Designing a minibinder against a thioredoxin-like protein

The target was a thioredoxin-like fold domain-containing protein from Rhodobacterales, possibly a single domain of it. The binder was an 83-residue minibinder.

Target sequence: MRILLKSLTFFTLALFLSSNFLNAADKFNLIYVEQQGCIYCEIWDEELSAIYPKTDEGNFAPLVRVDISEYEEKIEFVNPVVFTPTFILTKNLREIARIEGYIGDDLFWGMLEVVLKRETNFDEDLIKVNE

Starting binder sequence: MSEEDRDLYERVLRSFRDLDSPEQWRAAESQADLIAELAADEGDDEFRELIREFFERYAGLDPESAEDRARAREALDEMLASR

Computed backbone of the complex, before any changes:
């Protein structure tokens, strides 16, 4: 996140506006719904679990693991989870998109980029940084 | 079609065969929509055509019907065989 080159010449208004800016930036997470004995969960773990937190996507939407038997107490889901793994993109703990199943790393990254572009400012922030 | 493209199409088509319940059917539809959006974003006409063919064969089938879920699996098997 780039700090705006600030015109903090508004010393009195800045104090009031700073309070408003300290109200939360949106918080995004990728909720990884798993269960023991899930073969495709094990494959995702082997292929991507160490990589994900090192990516721009993983920094933007940090991974949170939940077990399918306990997920309803933690996160507000739009629909029941019927496959494991299922990846739920949340904004402030509310589901805004999901990727159901794991059918390879190429499709995982592609589908993740689609939901991030569609539902968040992820690509806008990346474009500003790289341009 | 390259070997890599064939593998990708087969994985995608097979992922739509887990239709044991209406909920799994709705999840497969959501996944297919997401893959179609990816294909459009990538400008990949082959993926876009694959997903269009899936929706055409899937259209009009009832997810609450076990018979229609079986018909959807047959259509997917035909698509896999015709590649």
């Amino acid at each position: 996140m780039r700090i705006l080159l600030k015109s903090l010449t508004f010393f009195t208004l800045a104090l009031f506006l700073s309070s408003n800016f300290l109200n939360a930036a949106d918080k995004f997470n990728l909720i990884y719904v798993e269960q023991q004995g899930c073969i495709y969960c094990e494959i995702w773990d082997e292929e991507l679990s160490a990589i994900y937190p090192k990516t721009d996507e993983g920094n933007f939407a940090p991974l949170v693991r939940v077990d399918i038997s306990e997920y309803e107490e933690k996160i507000e889901f739009v629909n029941p989870v019927v496959f494991t793994p299922t990846f739920i993109l949340t904004k402030n703990l509310r589901e805004i998109a999901r990727i159901e199943g794991y059918i390879g790393d190429d499709l995982f990254w592609g589908m993740l980029e689609v939901v991030l572009k569609r539902e968040t400012n992820f690509d806008e922030d990346l474009i500003k940084v790289n341009e | 079609m390259s070997e890599e493209d064939r593998d990708l199409y087969e994985r995608v088509l097979r992922s739509f065969r887990d239709l044991d319940s209406p909920e799994q059917w709705r999840a497969a539809e959501s996944q297919a929509d997401l893959i179609a959006e990816l294909a459009a974003d990538e400008g990949d006409d082959e993926f876009r055509e694959l997903i269009r063919e899936f929706f055409e064969r899937y259209a009009g089938l009832d997810p609450e019907s076990a018979e229609d879920r079986a018909r959807a699996r047959e259509a997917l098997d035909e698509m896999l065989a015709s590649r």

The site on the target combined a helical surface (D106, L107, G110, M111, V114, V115, R118), a strand (R98 to E100), loops bearing F83, T84 and I103, and Y40 on another helix. All structures and binding effects described here were predicted by computer, not measured in a laboratory. Below, residues belong to the binder unless labelled as the target's.

1. The first round combined Q31N and L38A in helix 2. Q31 had hydrogen-bonded to the backbone of target E100, and L38 had rested on target G110 and V114. Predicted binding was reduced. N31 kept the hydrogen bond, but A38 reached only target V114 and the binder shifted. The shorter side chains probably filled the interface less well.

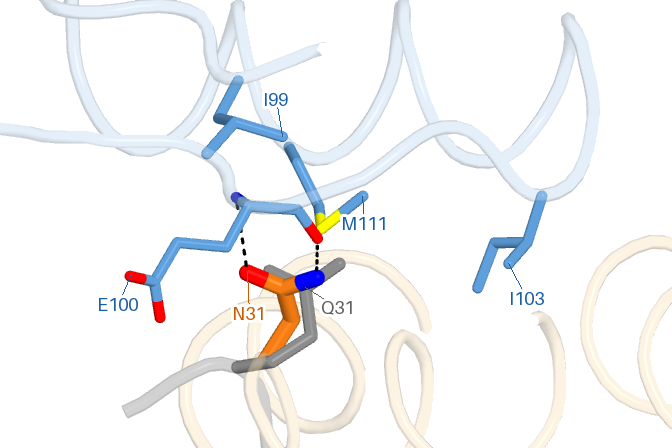
Q31N beside target E100 and M111, with the old side chain gray, the new one orange and target residues blue. Each close-up shows one of several predicted models, with close polar atoms joined by dashes; some don't hold up in repeat predictions, and the text doesn't count them.

2. S15D changed a helix 1 serine lying against target I103, and S30T a helix 2 serine that grazed target E100. The modelled interaction got weaker. No reliable placement of the binder emerged, though a carboxylate beside the nonpolar target I103 may have been costly.

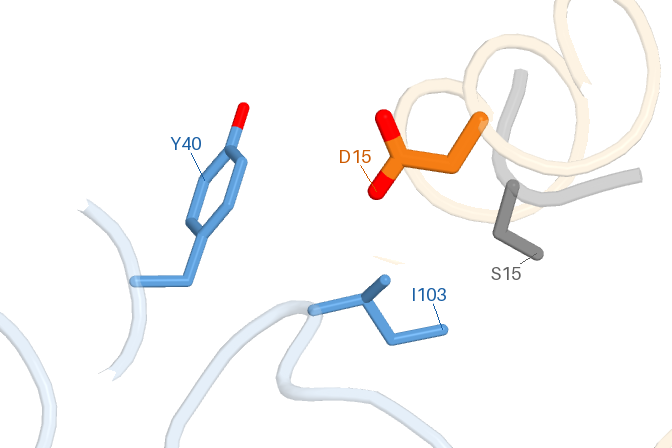
S15D overlaid on the earlier pose, near target Y40 and I103.

3. R11G removed a helix 1 side chain that formed a salt bridge with target D106 and hydrogen-bonded to the backbone of target I103. This was predicted to destabilize the complex greatly. The pose became uncertain, plausibly because a polar anchor was lost and glycine also weakens helices.

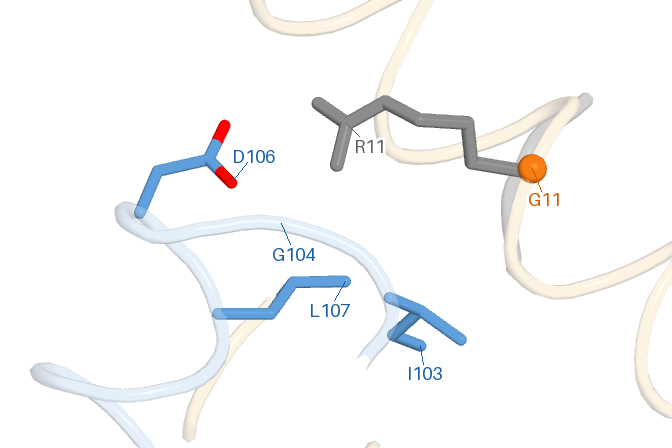
R11G overlaid on the earlier pose, near target I103 and D106.

4. E23G, E37F and D41M came together. In helix 2, E23 had touched target V82, while E37 met target V114 and paired with target R118; the loop residue D41 brushed target V114. Predicted binding was sharply reduced, with no dependable pose. Losing the salt bridge may have contributed, but the three effects could not be separated.

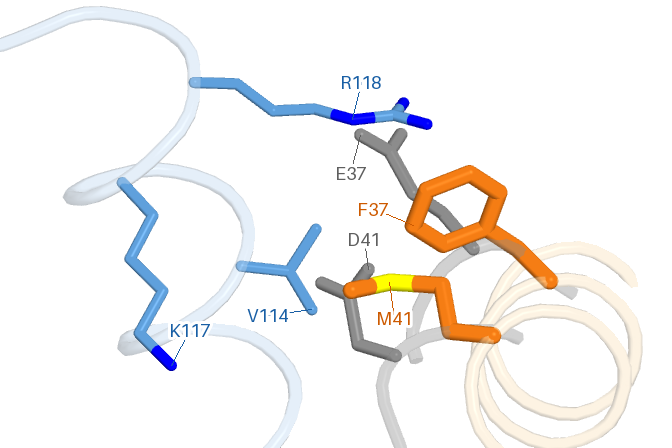
E37F and D41M with target V114, K117 and R118.

5. E23Q alone replaced the acid lying against target V82 with a neutral amide. The modelled interaction got much weaker. The binder could not be placed with confidence, and the old contact did not explain so large an effect.

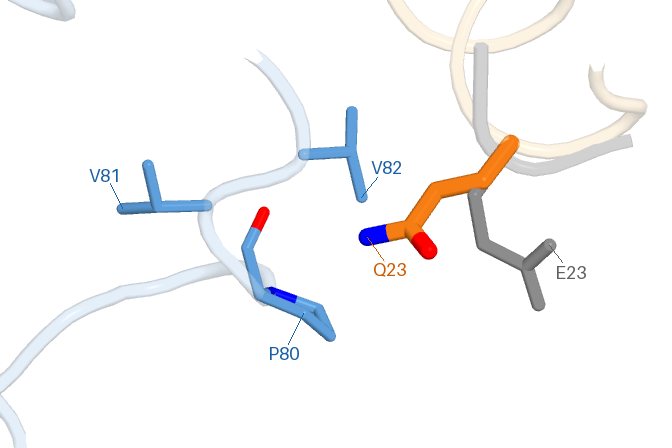
E23Q overlaid on the earlier pose, near target P80, V81 and V82.

6. L8E, S30D and E37K altered residues facing target L107, E100 and R118, respectively. Together they were predicted to destabilize the complex severely, and the pose was unresolved. Each offered a possible mismatch: a charge against leucine, an acid near an acid, and a base near a base.

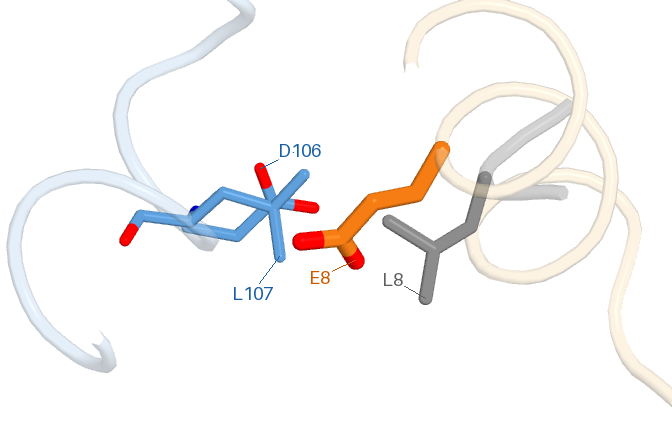
L8E overlaid on the earlier pose, near target D106 and L107.

7. L34M changed a helix 2 leucine nestled against target M111, V114 and V115. Predicted binding was essentially unchanged, so the starting sequence remained the best design so far. In a shifted pose, M34 still met target M111 and V115, suggesting that this patch accepted another sizeable nonpolar side chain.

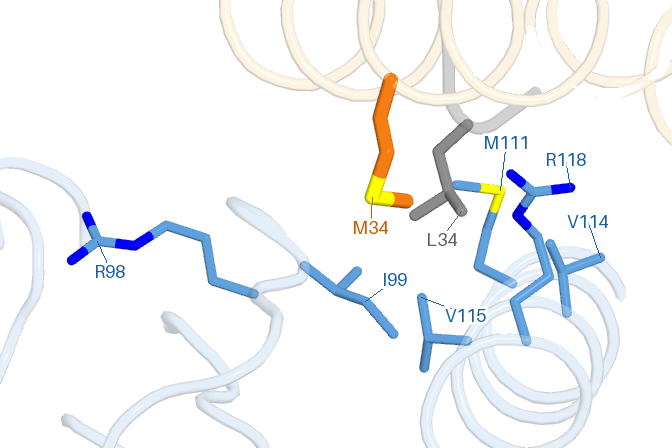
L34M with target M111, V114 and V115.

8. V12I enlarged a helix 1 residue that had only skimmed target I103 and L107. The modelled interaction got stronger, and the substitution was kept. I12 pressed against target D106 and L107, and the binder moved, bringing F16 onto target I103 and L19 onto target Y40. The added carbon probably improved the fit, although R11 lost its backbone hydrogen bond.

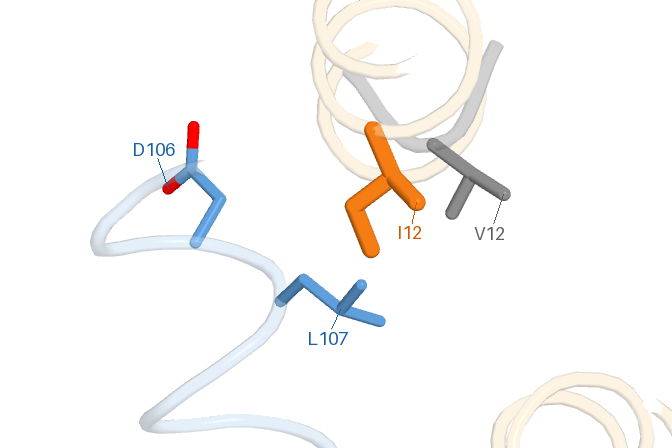
V12I near target D106 and L107, with the old binder overlaid on the new pose.

9. Next came S30L, Q31N and L38Y. S30 and Q31 had both hydrogen-bonded to target E100, and L38 had covered target G110, M111 and V114. Predicted binding was improved, and all three were carried forward. As the pose shifted, L30 lay against target E100, N31 retained the backbone bond, and Y38 reached target V114 and R118. Q31N had also appeared in round 1, so its larger companions here may have made the difference, though none was tested alone.

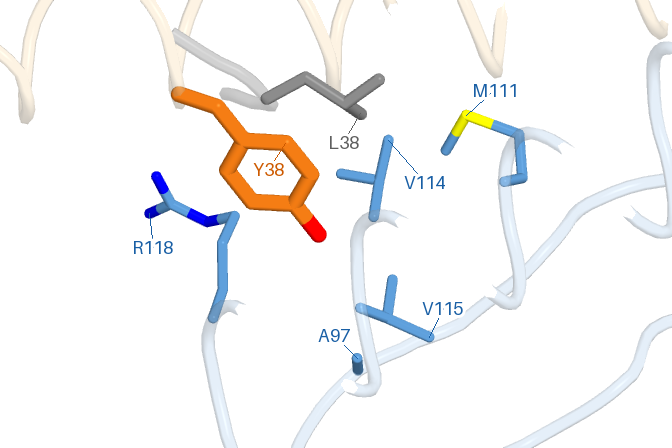
L38Y near target V114 and R118, with the old binder overlaid on the new pose.

10. S15R and E23Q replaced residues that now touched target D106 and Y40, respectively. The modelled interaction got much weaker. Yet R15 paired with target D106 and bonded to the backbone of target I103, while Q23 bonded to that of target T84. The binder shifted, and D5 and L8 lost their hold on the target helix, but the contacts gave no clear explanation.

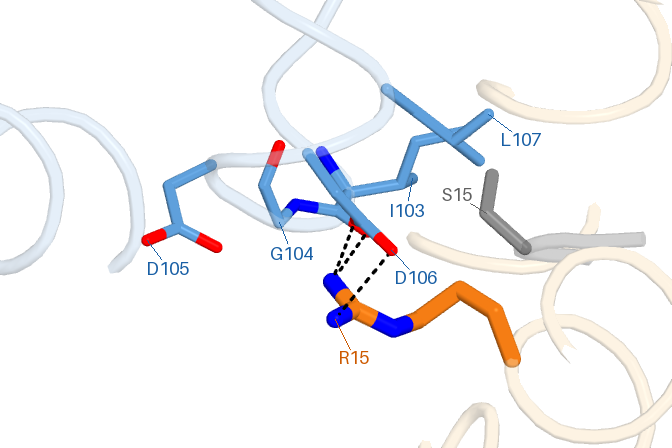
S15R with target I103, D106 and L107.

11. E23Q, at the contact with target Y40, was next paired with F16L, at a helix 1 residue resting on target I103 and L107. The pair was predicted to stabilize the complex and was retained. Q23 touched target Y40 and F83 and bonded to the backbone of target T84, L16 scarcely reached the target, and R11 regained a salt bridge to target D106 lost in round 9. Given rounds 5 and 10, glutamine seemed to depend on its setting; a smaller residue 16 perhaps let the helices settle differently.

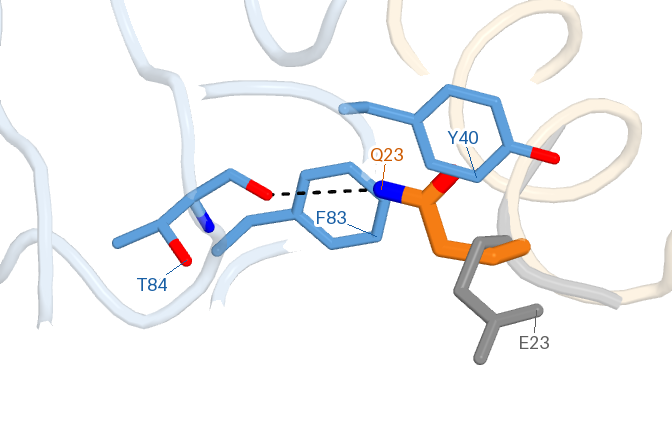
E23Q with target Y40, F83 and T84.

12. Q23M, R26K and L34V all lay in helix 2. Q23 had bonded to target T84, R26 had leaned on target F83, and L34 on target M111 and V115. Predicted binding was reduced. K26 kept its contact and V34 exchanged target V115 for target V114, but methionine could not make the backbone hydrogen bond. That loss, along with broken polar links from R11 and Y38 to target D106, probably contributed.

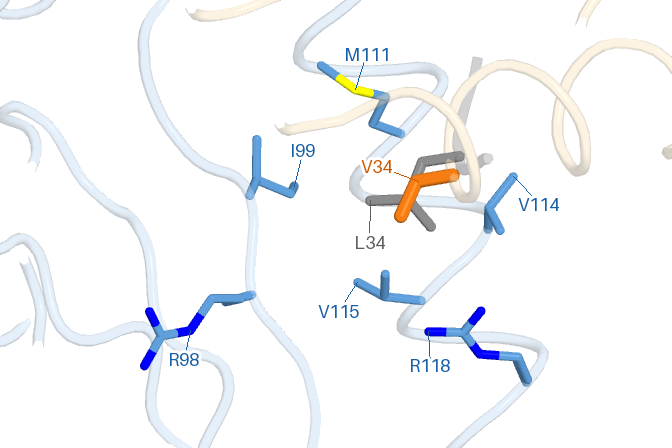
L34V with target M111, V114 and V115.

13. S15R returned alongside Q24E and E29F in helix 2. S15 had touched target L107 and Q24 target Y40 and I103, whereas E29 had no consistent partner on the target. The modelled interaction got stronger, making this the best design so far. R15 added a hydrogen bond to the backbone of target I103, E24 kept the same neighbours, and F29 made no lasting contact. The new bond was a plausible contributor, but round 10 showed that it was not sufficient.

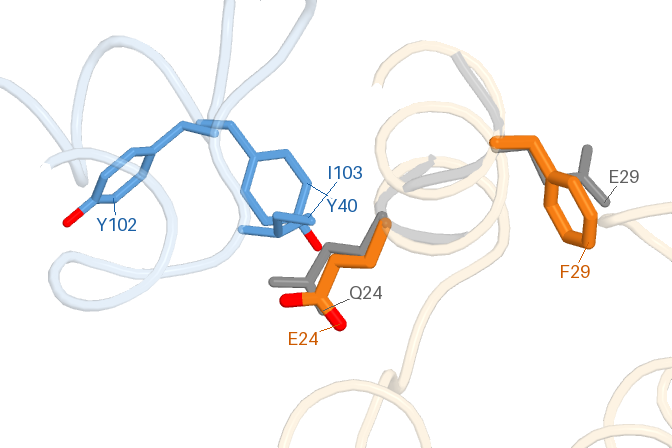
Q24E and E29F with target Y40, Y102 and I103.

14. R26E, N31K and D33W changed, respectively, a contact with target F83, the hydrogen bond to target E100 and a salt bridge to target R118. They were predicted to destabilize the complex greatly. No trustworthy pose remained. Tryptophan could not replace the salt bridge, and lysine may have fitted poorly beside target M111.

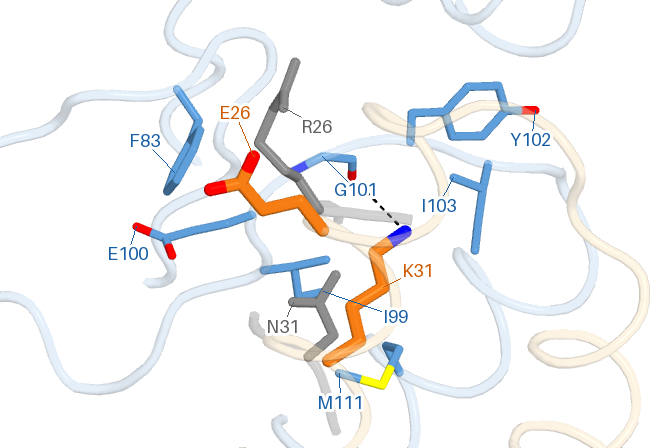
N31K and R26E with target F83, E100 and M111.

15. I12V and Q23E restored starting residues, accompanied by D33T. I12 had touched target L107, Q23 target Y40, F83 and T84, and D33 target R118. Predicted binding was greatly reduced. In a shifted pose, V12 still met target L107, but E23 lost the backbone bond and T33 had no stable contact. These polar losses were a likely cause, since a charged glutamate cannot donate a hydrogen bond as glutamine can.

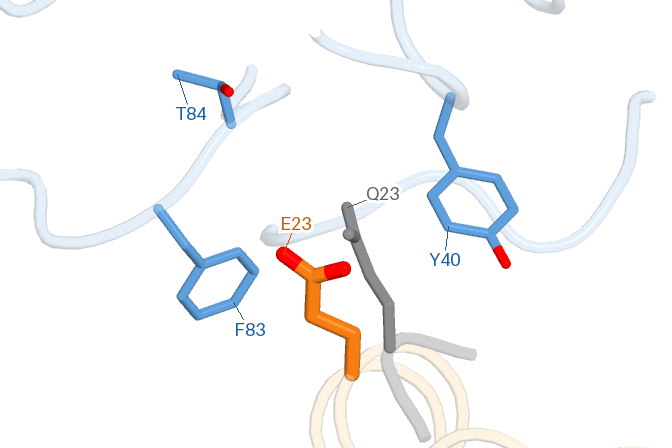
Q23E with target Y40, F83 and T84.

16. A27F and L34F placed aromatic rings in helix 2, where A27 had touched target F83 and L34 target M111, V114 and V115. Predicted binding was about the same, and neither was kept. F27 spread across target Y40, F83, E100, G101 and I103, and F34 extended to target I99 and R118. However, Q23 and R26 left target F83 and the bond to target T84 disappeared, perhaps cancelling the gains.

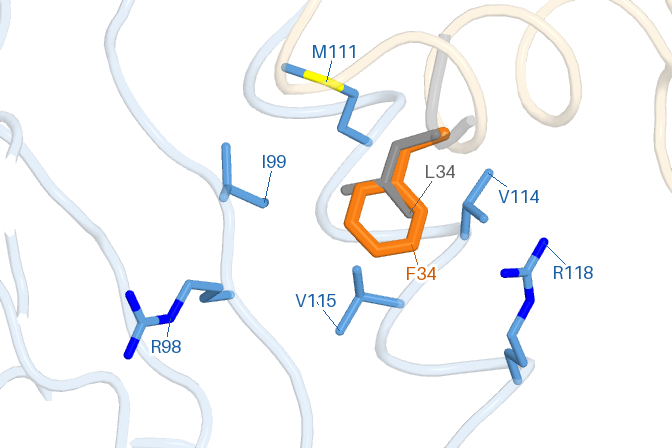
L34F with target I99, M111, V115 and R118.

The best design overall came from round 13, with predicted binding far better than at the start and a confidently modelled interface. It carried V12I, S15R, F16L, E23Q, Q24E, E29F, S30L, Q31N and L38Y.

Final binder sequence: MSEEDRDLYERILRRLRDLDSPQEWRAAFLNADLIAEYAADEGDDEFRELIREFFERYAGLDPESAEDRARAREALDEMLASR

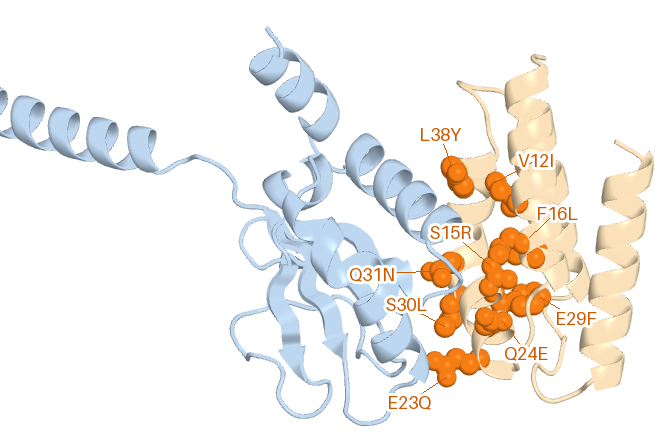
The final complex, with the target pale blue, the binder pale orange and side chains that differ from the start as orange spheres.

The predictions favored nonpolar side chains against the target helix: isoleucine at 12 on target L107, the only gain isolated by a single substitution; leucine at 34 on target M111, V114 and V115, with methionine tolerated; and I35 on target M111. Tyrosine at 38 combined packing on target L107 with a hydrogen bond to target D106, while R26, A27 and L30 covered target F83.

Around this core they favored matched polar groups: R11 opposite target D106, D33 opposite target R118, and R15, Q23 and N31 bonding to the target backbone at I103, T84 and E100, respectively. R15 and Q23 were favored only in certain combinations. The predictions argued against glycine at 11 and, less certainly because the substitutions came in groups, against shrinking 34 or 38, putting charges beside nonpolar patches or like charges, and giving up the salt bridges or backbone hydrogen bonds at 33, 23 and 31.